# Shaping a minibinder against a DUF2513 protein

A tryptophan sits in a loop at one end of this binding site, its broad indole ring next in sequence to a histidine. From there the site runs across hydrophobic helices and short loops to a glutamate and a lysine. The target is a DUF2513 domain-containing protein from Bacillota, and the sequence shown may be just one domain of it.

Target sequence: MSVTKENLDRVLAYLPYFQDQETEKFEVSSVSMAGPYIYAEQVVKFLKTLHEEGLIIDFDWHGWGQESIRYFTDRELIESADLETVQKLFSTIVKAEKITNGVLAEMITKGVIVDLLLRLSQLRNEMQKG

Starting 92-residue minibinder: NRRLRRFRAVIDRMANIAERYLDDGLLSDRDYEIFMVKYRRLQRLIDDADDDDDDDDDDDDDDDELSKFVIAFALWFAIFADRHERRRRRRR

Folding the sequences together gives this model.
Amino acid sequence: MSVTKENLDRVLAYLPYFQDQETEKFEVSSVSMAGPYIYAEQVVKFLKTLHEEGLIIDFDWHGWGQESIRYFTDRELIESADLETVQKLFSTIVKAEKITNGVLAEMITKGVIVDLLLRLSQLRNEMQKG
Amino acid sequence: NRRLRRFRAVIDRMANIAERYLDDGLLSDRDYEIFMVKYRRLQRLIDDADDDDDDDDDDDDDDDELSKFVIAFALWFAIFADRHERRRRRRR
Repeated sequence: MSVTKENLDRVLAYLPYFQDQETEKFEVSSVSMAGPYIYAEQVVKFLKTLHEEGLIIDFDWHGWGQESIRYFTDRELIESADLETVQKLFSTIVKAEKITNGVLAEMITKGVIVDLLLRLSQLRNEMQKG
Repeated sequence: NRRLRRFRAVIDRMANIAERYLDDGLLSDRDYEIFMVKYRRLQRLIDDADDDDDDDDDDDDDDDELSKFVIAFALWFAIFADRHERRRRRRR
């Protein structure tokens, strides 16, 4: 139980950024075919914030791969995910991106990042019941 | 090695799908080249793992890394292919 409302608020500060369809989040370079996706500075800062605020956890993400694909392709499942599942989904994206460039770009394009942040907002608000 | 044969089958099936999309005009030459770079890298990793022997102590670490590459590739392709499958449906 290490994640606080304050941790979540710092991550959620990026929600308007990802919701803004006018702001480019990445470019696809014609020069480098091995790693063609070049992420905007704010995206890179978002990834650092995910790690610093406890949203990136150490678990067997590759063994969980088929389950994660269900969430990424049937995005309505995200709407009912608990906090640990949201942490696992963010962790899977970040760790997979380190291995193959473009995972994050596809998640941004499909709206998965926004969906996860919206769910995180709901979970953050539920922490105030008392 | 059963695990390596499964990995080969998975990535080769994706290659067949990508080739069909290219032939159908649903995938740009650039997108296909991006796919092929990732695919060829994975082929080399699988081939290297196959040549190194199945059950030596170092194989566990190599198999874990290879599994991570295959899963990361599958994640990327699942979202990538979903976009192009929607294009196919719109052409009806």

Nothing here was measured in an experiment: all structures and effects on binding are computational predictions. The binder meets the target with its second and third helices. Each step mutates the best design so far and is judged against it.

## The third helix along the target's surface

Step 1 puts histidine in place of the binder's Trp76 and methionine in place of Arg83. The tryptophan rests against the target's Gly102 and Val103, while the arginine forms a salt bridge with its Glu106. The variant comes out behind in the prediction, and its position on the target is uncertain. A smaller ring and a lost charge pair could each contribute.

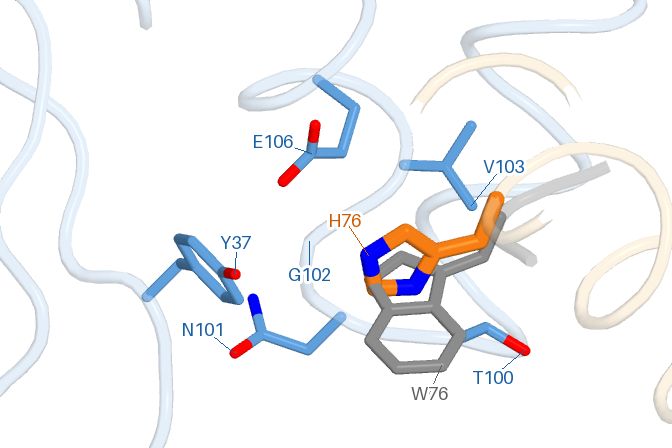
Histidine in place of Trp76 near the target's Tyr37, Gly102 and Val103, with the old side chain gray, the new one orange and target residues blue. The close-ups each come from a single predicted structure, whose polar contacts are dashed; the description keeps to bonds found in a majority of the models.

Step 2 tries alanine in place of the binder's Leu75, which touches the target's Ile69 and Phe72. This design underperforms in silico and has no reliable placement. Alanine's methyl group probably cannot reach the hydrophobic surface that leucine covers.

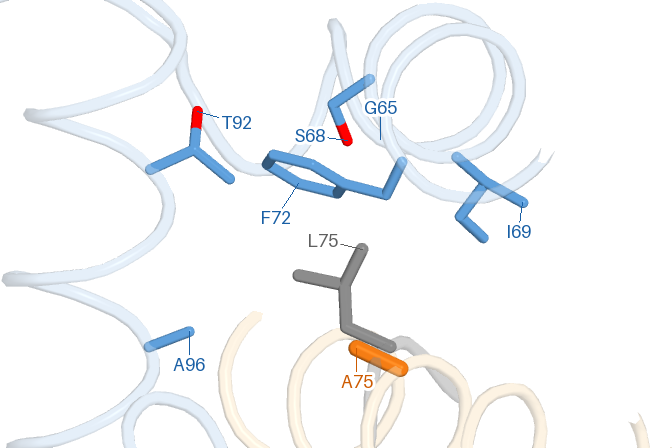
Alanine in place of Leu75 near the target's Ile69 and Phe72, with the variant laid onto the earlier design's pose.

In step 3, the binder takes asparagine in place of Asp82 and lysine in place of Arg83. The original residues form salt bridges with the target's Lys110 and Glu106, respectively. Predicted affinity decreases, and the docking becomes doubtful. Asparagine gives up a charge, while lysine keeps one but shortens its reach, so either may disturb the pairing.

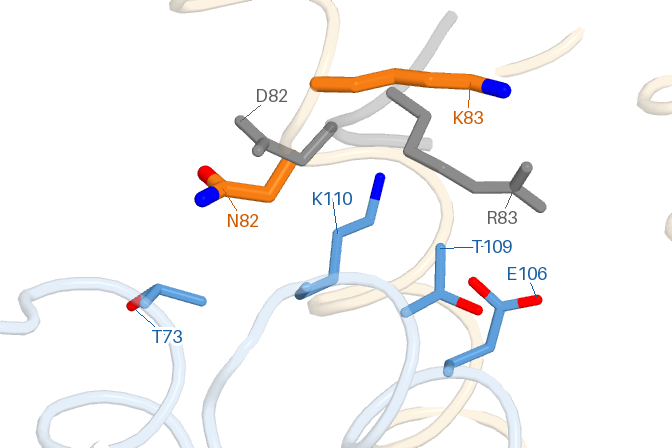
Asparagine in place of Asp82 and lysine in place of Arg83, near the target's Glu106 and Lys110.

Step 4 combines histidine in place of the binder's Arg30 with glutamine in place of Leu75. Arg30, on the second helix, hydrogen-bonds to the target's backbone at Val28 and Ser29, and Leu75 meets Ile69 and Phe72. The modelled interface deteriorates, leaving no dependable arrangement to inspect. A polar amide plausibly suits that hydrophobic patch poorly, though losing the arginine may also matter.

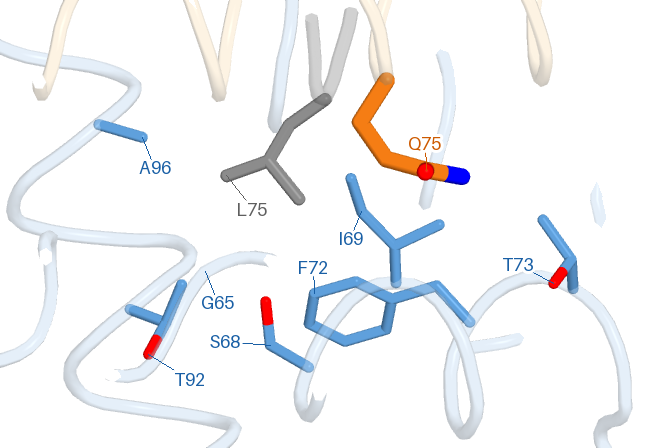
Glutamine in place of Leu75 near the target's Ile69 and Phe72, with the variant laid onto the earlier design's pose.

Step 5 places leucine at the binder's Phe69, which contacts the target's Ile99, and phenylalanine in place of Arg83, the partner of Glu106. The pair underperforms in silico, with the binding geometry unresolved. Every replacement of Arg83 so far has accompanied a setback, which hints that its salt bridge is useful, but each came with another mutation.

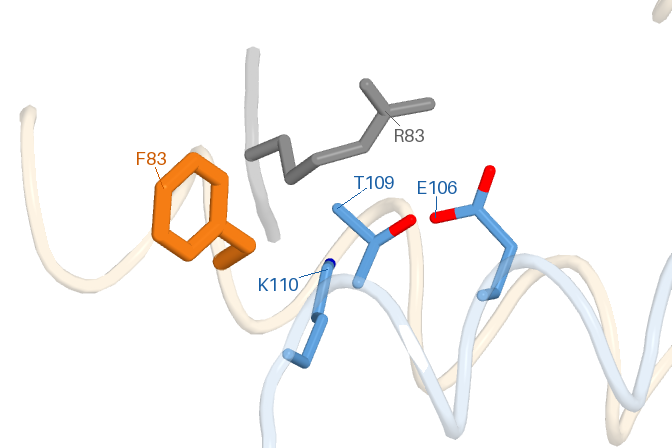
Phenylalanine in place of Arg83, near the target's Glu106, Thr109 and Lys110.

## Around the target's Pro36 and His62

Step 6 introduces tryptophan in place of Ile34, a second-helix residue of the binder that leans on the target's Pro36. Predicted affinity falls, and the binder cannot be placed with confidence. The indole may be too bulky to sit against this loop.

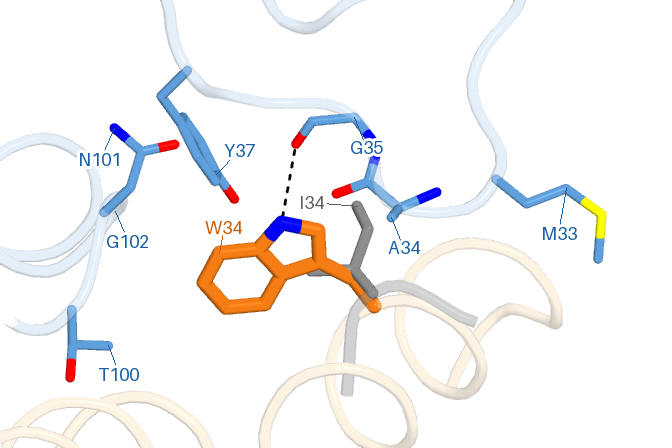
Tryptophan in place of Ile34, near the target's Met33, Tyr37 and Asn101.

Step 7 brings phenylalanine in place of the binder's Ile71 and leucine in place of Phe80. Ile71 contacts the target's His62, while Phe80 only grazes Glu106. The variant comes out far ahead in the prediction, and both mutations are carried forward.

Phe71 now lies against the target's Trp61, His62, Gly65 and Ile69, and Leu80 makes fuller contact with Glu106. The binder's Ser67 gains hydrogen bonds to His62, including one involving backbone. Its Leu75 trades Ile69 for Met107, and its Lys68 leaves Ile99. Glycine has no side chain, so Gly65 probably leaves a hollow that a flat ring can fill, although this step alone cannot divide the credit between the mutations.

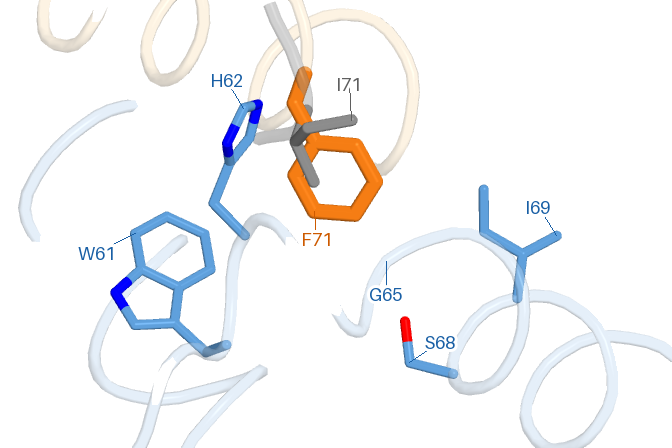
Phenylalanine in place of Ile71, beside the target's Trp61, His62, Gly65 and Ile69.

Step 8 tests leucine in place of the binder's new Phe71, the ring that spans the target's Trp61, His62, Gly65 and Ile69. Predicted affinity drops sharply, and the docking is no longer trustworthy. Because Leu80 is still present, this isolates position 71. Hydrophobicity alone seems insufficient there, and the ring's size and flatness are the likely advantage.

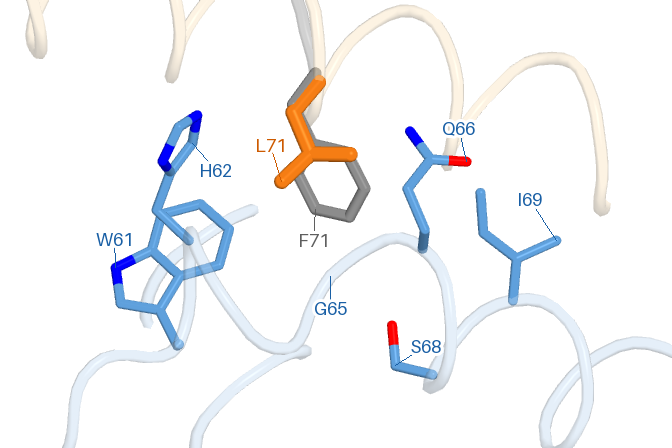
Leucine in place of Phe71, near the target's Trp61, His62, Gly65 and Ile69.

## The flanks of the interface

Step 9 uses alanine in place of the binder's Lys68 and valine in place of Arg86. Lys68 lies along the target's Trp61 and His62, and Arg86 sits near the similarly charged Lys110. The modelled interface deteriorates. Ala68 keeps the same neighbours and Val86 has no steady partner, but the binder's Ser67 loses its hydrogen bonds to His62. That loss may outweigh any relief from charge repulsion.

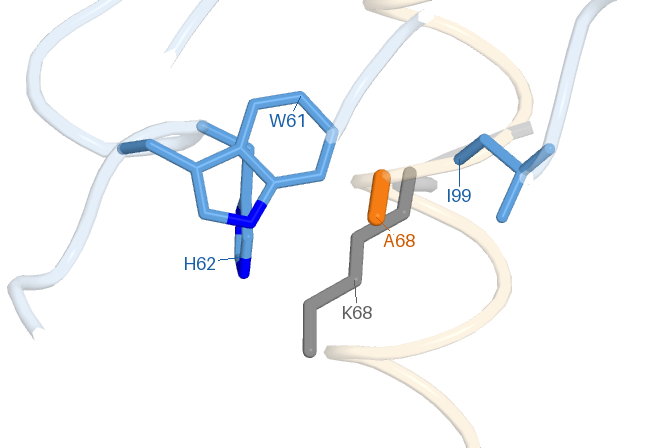
Alanine in place of Lys68, near the target's Trp61, His62 and Ile99.

In step 10, the binder receives leucine in place of Arg30, which by now only brushes the target's Val28, and glutamate in place of Lys68, beside Trp61 and His62. The prediction is essentially unchanged, so neither is kept. Leu30 settles against Val28, Glu68 retains the lysine's neighbours, and the binder's Lys38 exchanges packing for a hydrogen bond with the target's Thr100. Unless the mutations offset each other, neither position seems to need a positive charge.

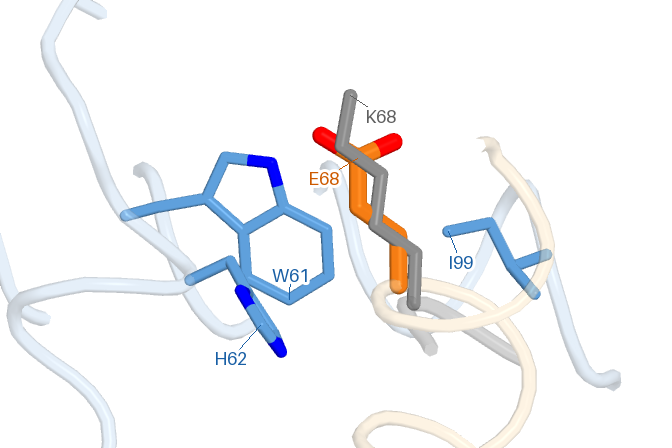
Glutamate in place of Lys68, near the target's Trp61, His62 and Ile99.

Step 11 tries phenylalanine in place of the binder's Ile34, which now touches the target's Pro36 and Tyr37. The design underperforms in silico by a wide margin. The ring adds contacts with Val28 and Met33, yet the binder loses the backbone hydrogen bond between its Ser67 and His62, and also the bond from its Trp76 to Tyr37. As with tryptophan earlier, extra bulk may push the binder out of alignment. More local contacts need not mean a better interface.

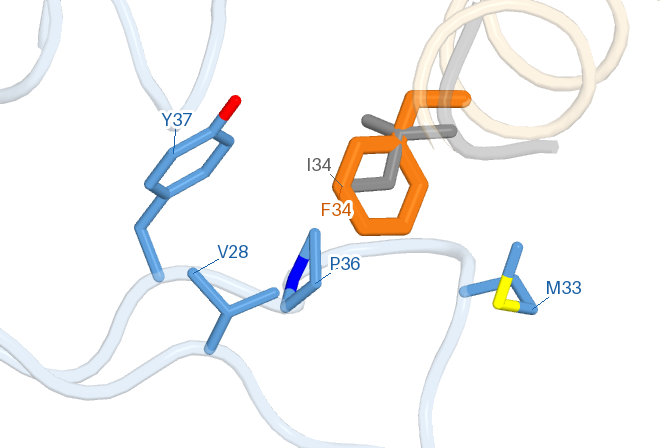
Phenylalanine in place of Ile34, among the target's Val28, Met33, Pro36 and Tyr37.

Step 12 makes a single mutation, isoleucine in place of the binder's Arg86, the positive charge near the target's Lys110. Predicted affinity holds about level, and the arginine stays. Ile86 makes only glancing contact with Lys110. The apparent repulsion probably costs little, perhaps because flexible side chains at an edge can turn toward water.

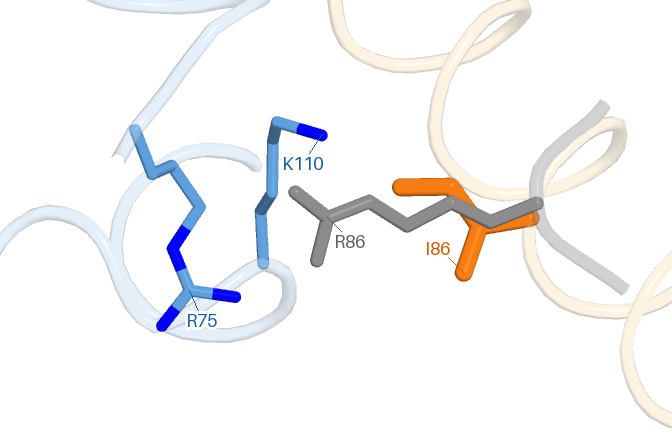
Isoleucine in place of Arg86, near the target's Arg75 and Lys110.

## The middle of the third helix

Step 13 pairs methionine in place of the binder's Ile79 with glutamate in place of Leu80. Ile79 contacts the target's Phe72, Glu106, Met107 and Lys110, while Leu80 rests on Glu106. The variant falls far behind in the prediction and has no well-defined docking. A new negative charge beside Glu106 is a plausible cause, though the more flexible methionine could share responsibility.

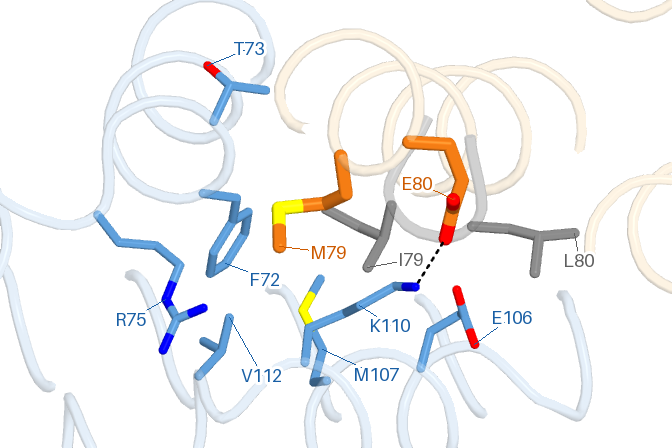
Methionine in place of Ile79 and glutamate in place of Leu80, near the target's Phe72, Glu106, Met107 and Lys110.

Step 14 revisits alanine in place of the binder's Leu75, which in the best design so far touches the target's Phe72 and Met107. The modelled interface deteriorates severely, and the placement is again unreliable. The same mutation has now set back two different designs, suggesting that this patch needs a substantial hydrophobic side chain.

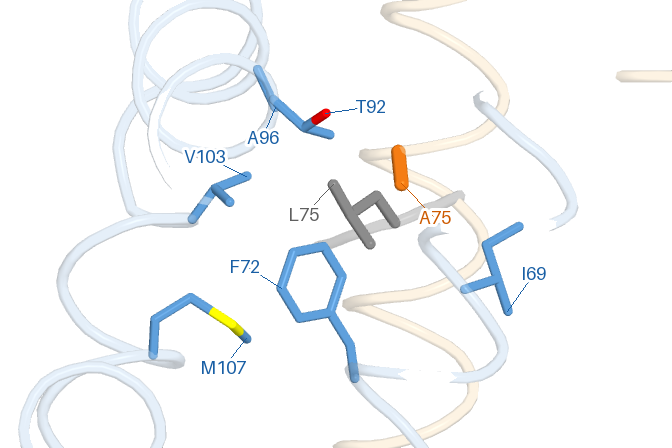
Alanine in place of Leu75, near the target's Phe72, Val103 and Met107.

## Beside the target's Ile99 and Thr100

Step 15 puts glutamine in place of the binder's Lys68, next to the target's Trp61 and His62, and methionine in place of Phe73, which skims Thr100. Predicted affinity decreases. Both new residues keep much the same contacts. Elsewhere, the binder's Phe71 reaches Thr92, its Ala72 reaches Thr100, and its Lys38 switches to hydrogen bonding with Thr100. However, Ser67 loses its bonds to His62, as in step 9, which may signal a less favorable seating of the helix.

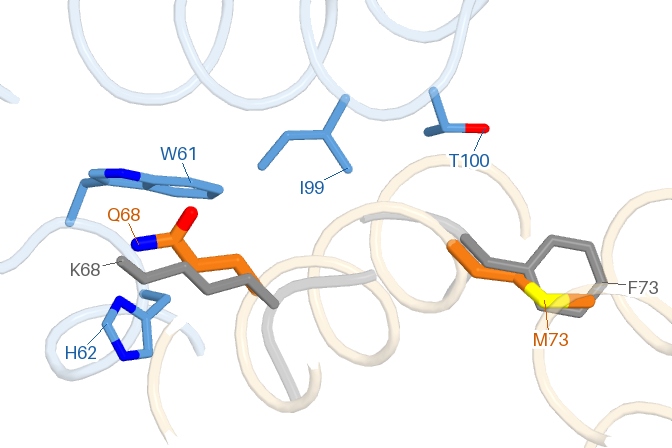
Glutamine in place of Lys68 and methionine in place of Phe73, near the target's Trp61, His62, Ile99 and Thr100.

Step 16 introduces glutamate in place of the binder's Ala72 and leucine in place of Phe73. The alanine nestles against the target's Ala96 and Ile99, while the phenylalanine is at the fringe of Thr100. This variant underperforms heavily in silico, with no credible docked structure. Forcing a larger, charged side chain into a close hydrophobic contact is the likelier problem, but the mutations are not tested separately.

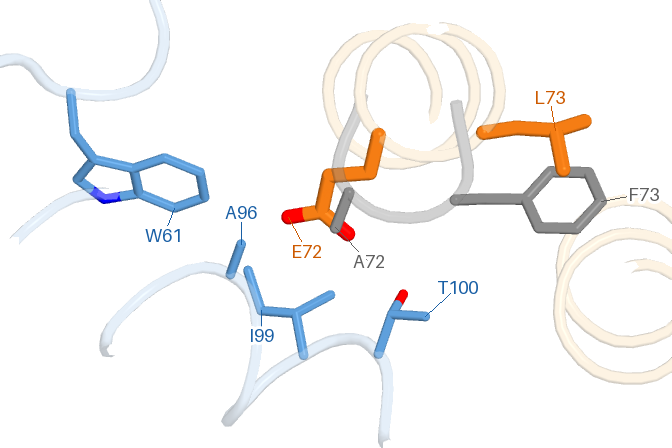
Glutamate in place of Ala72 and leucine in place of Phe73 near the target's Ala96, Ile99 and Thr100, with the variant laid onto the earlier design's pose.

Step 17 tries asparagine in place of the binder's Phe69, which touches the target's Ile99. The design comes out ahead in the prediction and becomes the best design so far. Asn69 still meets Ile99, and the contacts do not explain the gain. An aromatic ring appears unnecessary here.

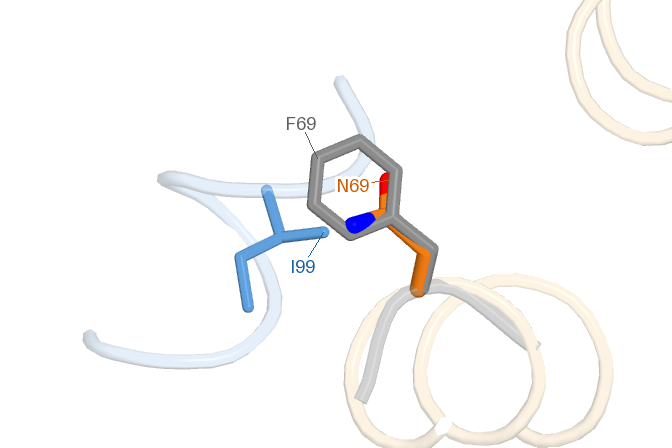
Asparagine in place of Phe69, beside the target's Ile99.

## From the target's His62 to its Glu106

Step 18 combines glycine in place of the binder's Ser67 with leucine in place of Ile79. Ser67 hydrogen-bonds to the target's His62, and Ile79 contacts Glu106, Met107 and Lys110. The modelled interface improves, and both mutations are retained. Gly67 preserves the backbone hydrogen bond while giving up the other one, and Leu79 keeps Glu106 and Met107 but leaves Lys110. Glycine may allow a closer approach, or leucine may suit the helix better than β-branched isoleucine. Their separate effects are unknown.

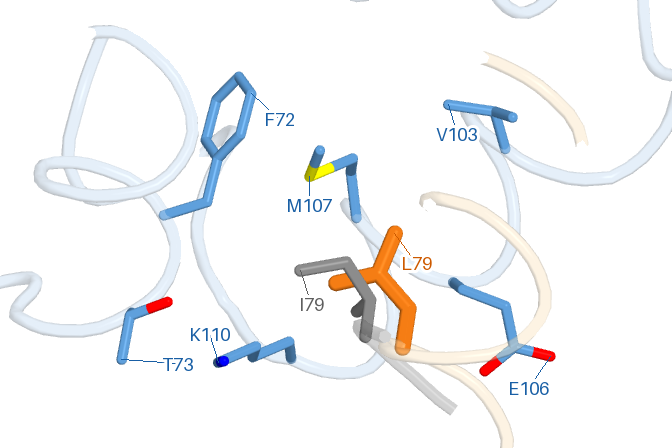
Leucine in place of Ile79, near the target's Phe72, Glu106, Met107 and Lys110.

Step 19 places glutamate at the binder's Lys68 and tyrosine in place of Trp76. Lys68 touches the target's Trp61, His62 and Ile99. Trp76 hydrogen-bonds to Tyr37 and lies against it, Thr100, Gly102 and Val103. Predicted affinity decreases steeply.

Tyr76 keeps the tryptophan's partners, but Glu68 loses Ile99. Farther along the binder, Leu80 loses Glu106 and Arg83 loses Thr109. Since glutamate at 68 was tolerated in step 10, the smaller ring is the stronger suspect, although the surrounding design has changed since then.

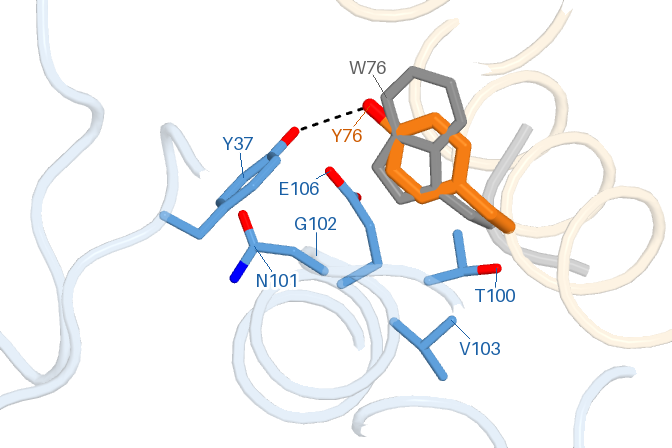
Tyrosine in place of Trp76, among the target's Tyr37, Thr100, Gly102 and Val103.

## The complex as a whole

The best design overall comes from step 18 and differs from the start at Gly67, Asn69, Phe71, Leu79 and Leu80. It comes out far ahead of the starting binder in the prediction, and its interface is modelled with confidence.

Final sequence: NRRLRRFRAVIDRMANIAERYLDDGLLSDRDYEIFMVKYRRLQRLIDDADDDDDDDDDDDDDDDELGKNVFAFALWFALLADRHERRRRRRR

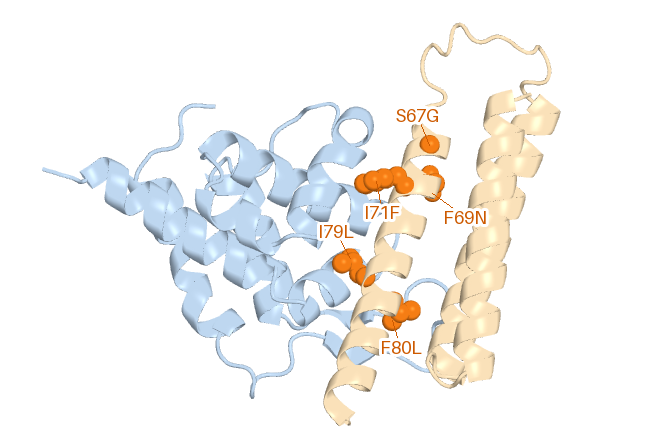
The whole final complex, with the target pale blue, the binder pale orange and side chains that differ from the start shown as orange spheres.

The predictions favor a binder helix with a well-fitted hydrophobic face. The clearest preferences are phenylalanine at binder position 71, over the target's Trp61, His62, Gly65 and Ile69, and leucine at 75, against Phe72, Val103 and Met107. Evidence from paired mutations also supports a small alanine at 72, tryptophan at 76 beside Tyr37, and leucines at 79 and 80 near Glu106.

Around that core, the favored designs keep a backbone hydrogen bond from position 67 to the target's His62, and salt bridges from the binder's Asp82 and Arg83 to Lys110 and Glu106. Asparagine is preferred to phenylalanine at 69, while positions 30 and 86 appear more permissive. The predictions argue against aromatic bulk at 34 and smaller side chains at 71 or 75 and, less conclusively, against a smaller ring at 76 or a negative charge at 72 or 80.